Editing a minibinder against a ketosteroid isomerase-related protein

The target is a ketosteroid isomerase-related protein from Chloroflexota, or possibly one domain of it: MEESVRAVLALWDAFDHLDFDAAGALLADDFVCEWPQSGERIRGRANFVAVNAHYPGRWRIRVLRVVAGGDEVVTEVEATWGEEKARAISFFRVRNGRICHLREFWPEPYPAQAWRAAWVEQG

The starting design is an 88-residue minibinder: MRSVTKKEGKLSATLIDKGRGKAFAVFAHGKNVVALQVDNADDEEIVRKTALEFLEEHKDTLGLSKEEFEKLRKLAEKAVKEYMKLLQ

Folding the sequences together gives this model.
Amino acid sequence: MEESVRAVLALWDAFDHLDFDAAGALLADDFVCEWPQSGERIRGRANFVAVNAHYPGRWRIRVLRVVAGGDEVVTEVEATWGEEKARAISFFRVRNGRICHLREFWPEPYPAQAWRAAWVEQG
Amino acid sequence: MRSVTKKEGKLSATLIDKGRGKAFAVFAHGKNVVALQVDNADDEEIVRKTALEFLEEHKDTLGLSKEEFEKLRKLAEKAVKEYMKLLQ
């Protein structure tokens, strides 16, 4: 199993256990996280750990899909807390067994659209 | 985390015990990897079906020839059987 995928799976497992120190240990010293939807960027391990540790809620993580080529890893995960669910699509770059870059999207669910109903099914 | 890997050349199938009745299933062809989480991973039939369906769905993503796909499918079946013994 590729070192890059091992690191990313370990990161999501750490989050599933709310173990943010373990999550931080998987990051490179020059780690950067980007959230294009808000325009925010987190620089450094300590800031990333702090953001996640201060999130108001206790979540569980389910890894739905991982696709990787070498040091580039993409994941689709589901986060749940109480009755709420969210989906994250995350693009990781790994260097020397440490995650050095994360570009992450949290798509907002939206209702089925009537204008295309004739051509779709609902799941 | 405990795991079982079956490997032949650049092909590998791995099951990782995540605990709480869950596992990661990981398939590789060289540097190309696909993986998912399997729930109810203490049930051999569920693990086998879920992992093999996922592998078939992603055989083109892994860049597998027909021969490589059949080899990896067999590795996956062996990995599932050994994984079940690991859990006992």

Every structure and binding effect described here is a computational prediction, and none was measured.

The first round made the edit V34K in the binder's fourth strand, where valine only grazed the target's V66 and V67. The substitution was predicted to reduce affinity sharply. The lysine rested against V67, but the binder's K31 lost its backbone hydrogen bond to the target's G70. A long, charged side chain may have unsettled the pairing between the two proteins' strands.

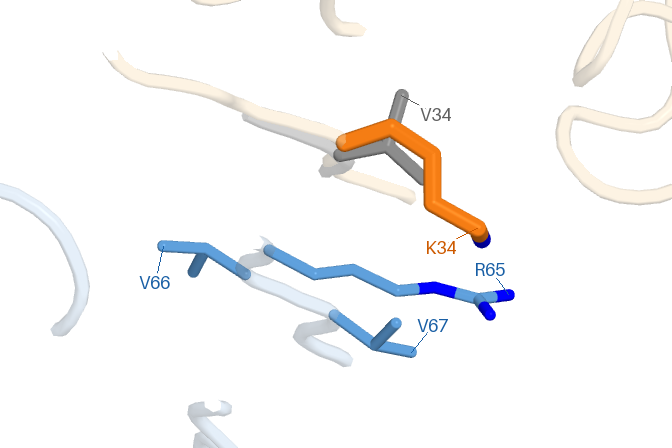
V34K beside the target's R65, V66 and V67, with the old side chain in gray, the new one in orange and target residues in blue. Here and below, any dashes link polar atoms that lie close in one sampled model; the text follows the consensus of the predictions, so the two can differ.

Next came T50A in the binder's first helix, at a threonine with no steady target contact. In terms of predicted binding, this was a step backward from the starting design. Alanine made no steady contact either, so the interface does not explain the loss.

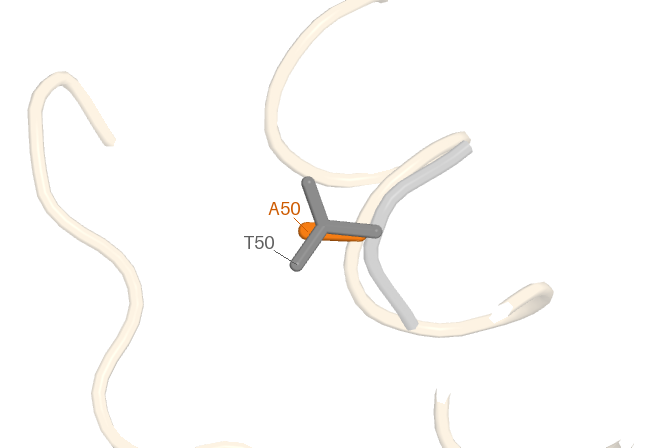
T50A, with no target residue near enough to be drawn.

A35E changed a fourth-strand alanine that lay against the target's V66 and hydrogen-bonded to it backbone to backbone. The modelled interaction suffered badly. The variant could not be placed on the target with confidence, perhaps because a larger, charged side chain fits poorly beside that greasy valine.

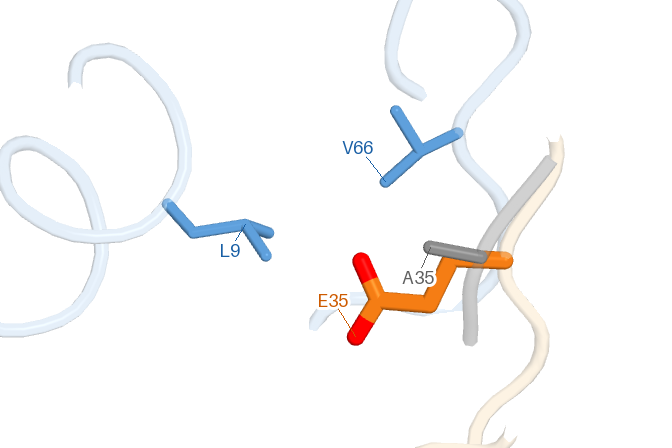
A35E with the target's L9 and V66.

Q37Y, further along that strand, replaced a glutamine that touched the target's R62 and V63 and held the backbone of V63 through both its own backbone and its side chain. Predicted binding deteriorated greatly. Tyrosine still touched R62, but its backbone paired with the target's L64 instead, and the binder's K18 lost its salt bridges to the target's D13 and D16. Glutamine's amide probably helped hold the binder in position.

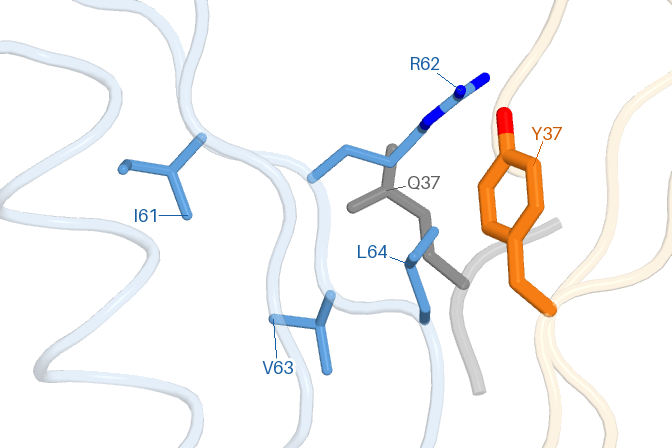
Q37Y with the target's I61, R62, V63 and L64.

A35L returned to the alanine paired with the target's V66. The computed change in binding was a large decrease. Leucine kept the contact and the backbone bond, yet the binder's Q37 gained a backbone bond to the target's L64, and the binder's K18 again lost both salt bridges. With a charged and a greasy replacement both faring poorly, size was the likely problem.

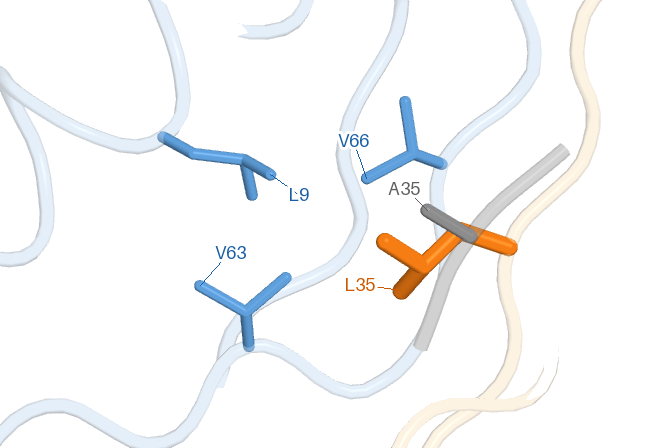
A35L with the target's L9, V63 and V66.

In the binder's third strand, F24L replaced a phenylalanine nestled against the target's L9 and V63. The edit was predicted to be strongly destabilizing for binding. No reliable bound arrangement emerged, suggesting that leucine could not fill this hydrophobic patch as the broad ring had.

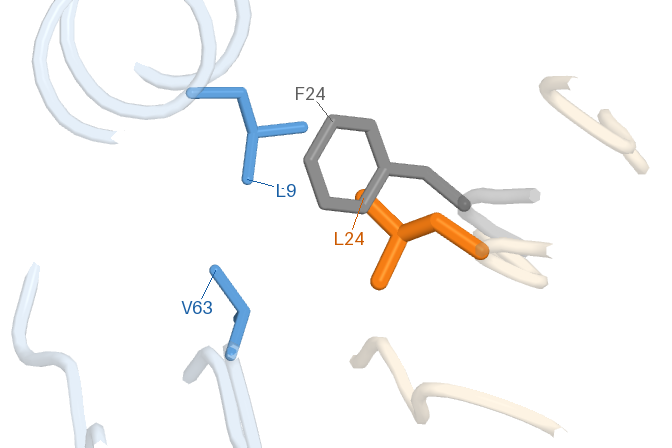
F24L with the target's L9 and V63.

I16P altered a second-strand isoleucine that leaned on the target's M1. The substitution was expected to weaken affinity severely. The binder's placement again became uncertain. Proline lacks a backbone NH and suits most strand positions poorly, so it may have distorted the binder's own sheet.

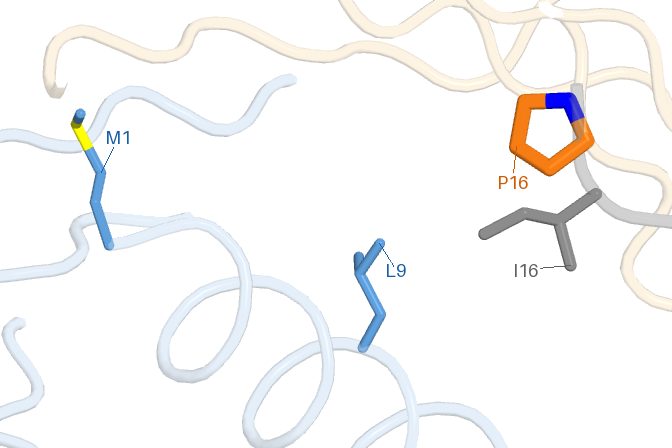
I16P with the target's M1 and L9.

The following round tried H58T in the first helix, where histidine hydrogen-bonded to the target's R65. For predicted binding, this was an improvement over the starting design, and it became the best design so far, the base for the next edits. Threonine only brushed R65, so the lost bond was evidently dispensable. The smaller side chain may have let the arginine settle against the binder's neighboring E57, which formed a salt bridge with it in this design.

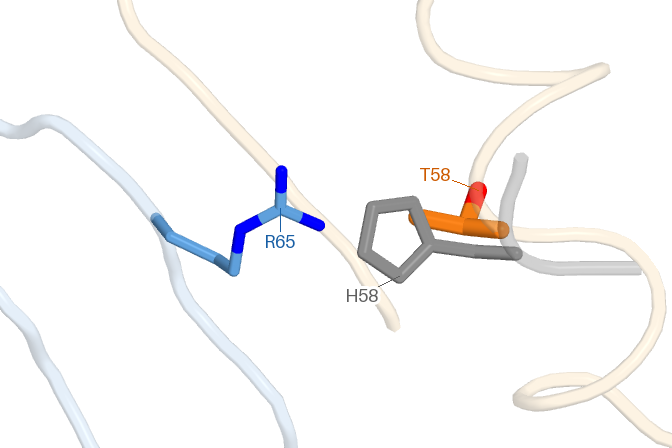
H58T with the target's R65.

K18M removed the second-strand lysine that formed salt bridges with the target's D13 and D16. The modelled interaction suffered relative to the best design so far. Methionine merely touched D13, while the binder's K22 took over both salt bridges. That stand-in apparently did not make up for lysine's particular fit at position 18.

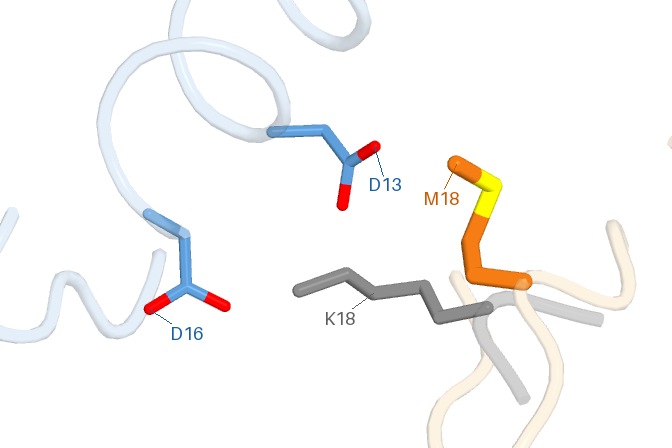
K18M with the target's D13 and D16.

E57D shortened the first-helix glutamate paired with the target's R65. Predicted binding held steady, and the edit was not carried forward. Aspartate kept the salt bridge, presumably because the flexible arginine could reach either acid.

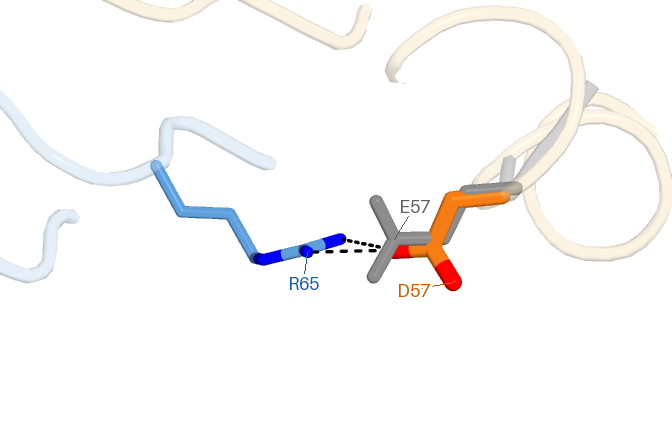
E57D with the target's R65.

K18R revisited the binder lysine that bridged the target's D13 and D16. The computed result was a decrease in binding. Arginine kept both salt bridges, so the contacts do not account for the drop. Taken with the methionine variant, this suggested that lysine's slim shape mattered along with its charge.

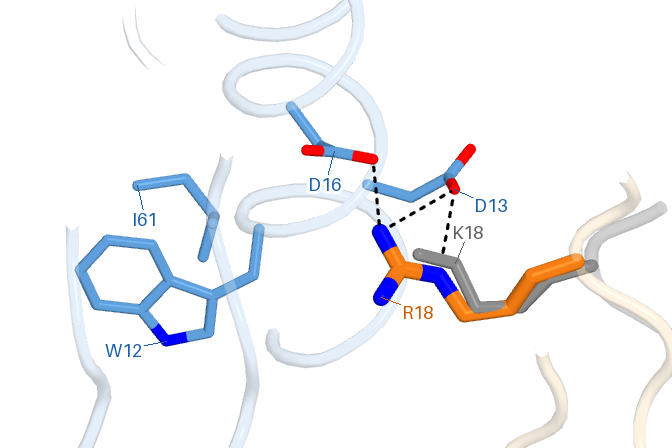
K18R with the target's W12, D13, D16 and I61.

K31V changed a binder loop lysine that touched the target's E2 and G70, with a salt bridge to the first and a backbone hydrogen bond to the second. The prediction marked it as destabilizing for binding. Only the backbone bond survived, probably because valine has neither the reach nor the charge to engage E2.

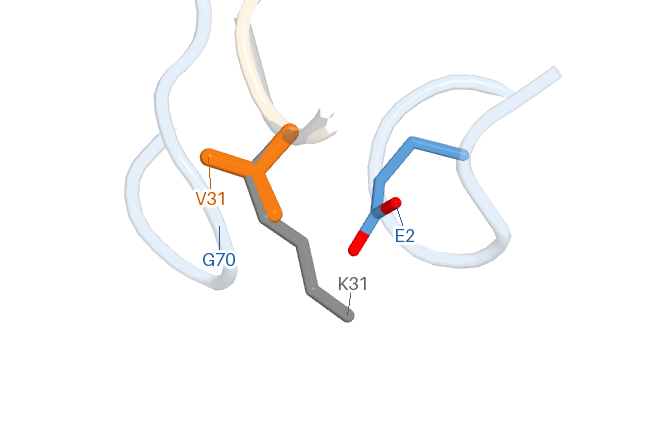
K31V with the target's E2 and G70.

V33T edited a fourth-strand valine that touched the target's E2 and V5 and paired through its backbone with the target's A68. The substitution was predicted to enhance affinity, and it joined H58T in the best design so far. Threonine kept the V5 contact and the backbone bond but no longer touched E2. It preserves valine's strand-friendly branched shape, and its hydroxyl may suit this partly polar spot, though no new bond appeared to confirm that.

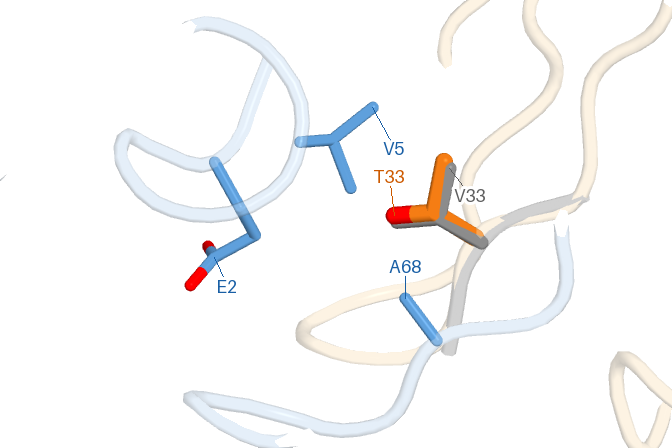
V33T with the target's E2, V5 and A68.

Q37V went back to the binder glutamine that touched the target's R62 and gripped the backbone of its V63. In terms of modelled binding, it was a long step backward from the best design so far. Like tyrosine, valine paired with the target's L64 instead. The binder's K18 lost both salt bridges, and its I16 left the target's M1. A large and a small replacement had now caused similar shifts, pointing to the missing amide as the likely cause.

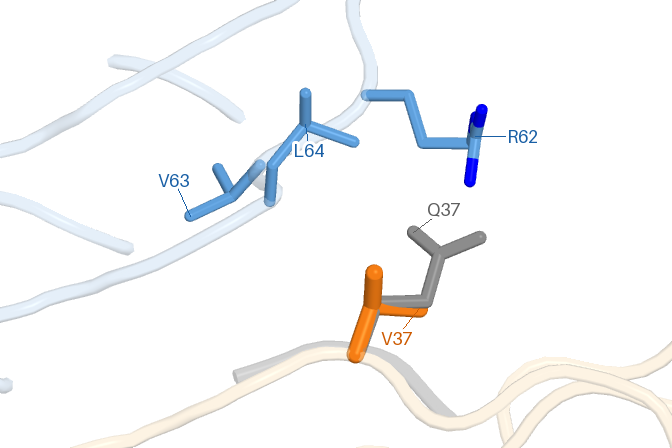
Q37V with the target's R62, V63 and L64, showing the old binder laid onto the new pose.

F69Y added a hydroxyl to a phenylalanine in the binder's second helix that had no lasting contact with the target. The predicted interaction was essentially unaffected, and the edit was not kept. Tyrosine also stayed clear of the target, which fits the neutral result.

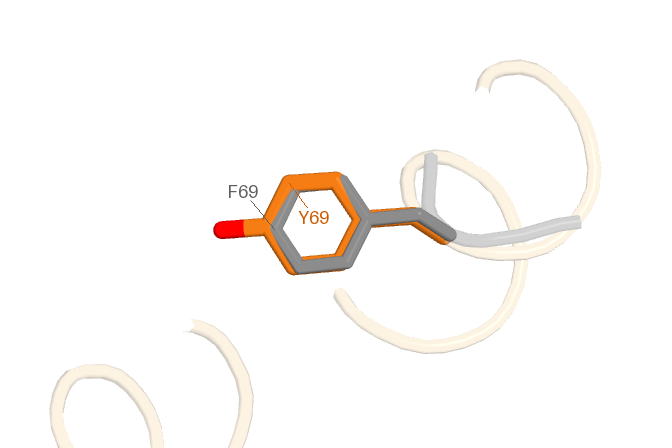
F69Y, with no target residue near enough to be drawn.

V26I enlarged a third-strand valine that sat against the target's M1. Computed binding deteriorated versus the best design so far. Isoleucine touched the target's L9 instead. The binder's I16 moved from the target's M1 to its R6, and the binder's S12 gained a hydrogen bond to the target's E2. The extra carbon may have forced a less favorable arrangement around the start of the target's chain.

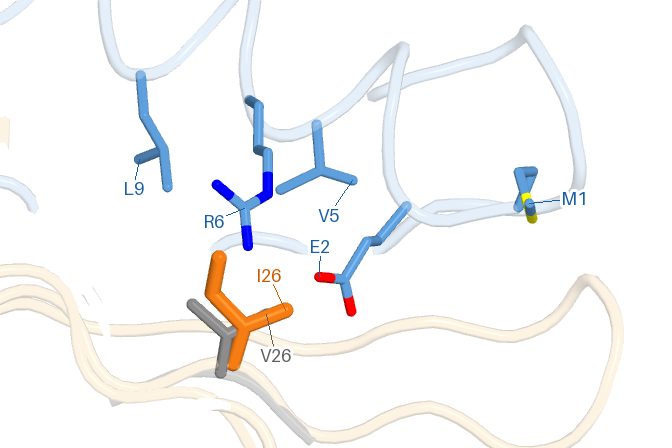
V26I with the target's M1, E2, V5, R6 and L9.

The best design overall carried H58T and V33T, and was predicted to bind far better than the starting design, with a confidently modelled interface: MRSVTKKEGKLSATLIDKGRGKAFAVFAHGKNTVALQVDNADDEEIVRKTALEFLEETKDTLGLSKEEFEKLRKLAEKAVKEYMKLLQ

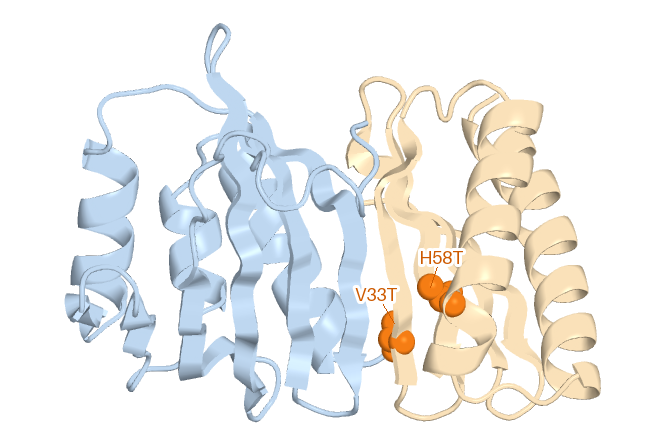
The whole final complex, with the target in pale blue, the binder in pale orange and the side chains changed from the start as orange spheres.

For this target, the predictions favor a binder strand running along the target's V63 to A68, with backbone bonds from binder positions 37, 35 and 33, and another from loop position 31 to the target's G70. Along that strand they prefer glutamine at 37, a small alanine at 35, valine over lysine at 34, and threonine over valine at 33. Beside it, they favor the binder's F24 ring on the target's L9 and V63, and the binder's I16 and V26 on the target's M1.

Around those contacts, the predictions favor complementary charges: lysine specifically at binder position 18 for the target's D13 and D16, lysine at 31 for its E2, and either acid at 57 for its R65, with threonine rather than histidine at 58. The binder's D39 also paired with the target's R62, but was never varied. The changes to avoid, on these predictions, are extra bulk at binder positions 26 and 35, proline at 16, trimming the threonine at 50 to alanine, and giving up the ring at 24 or the amide at 37.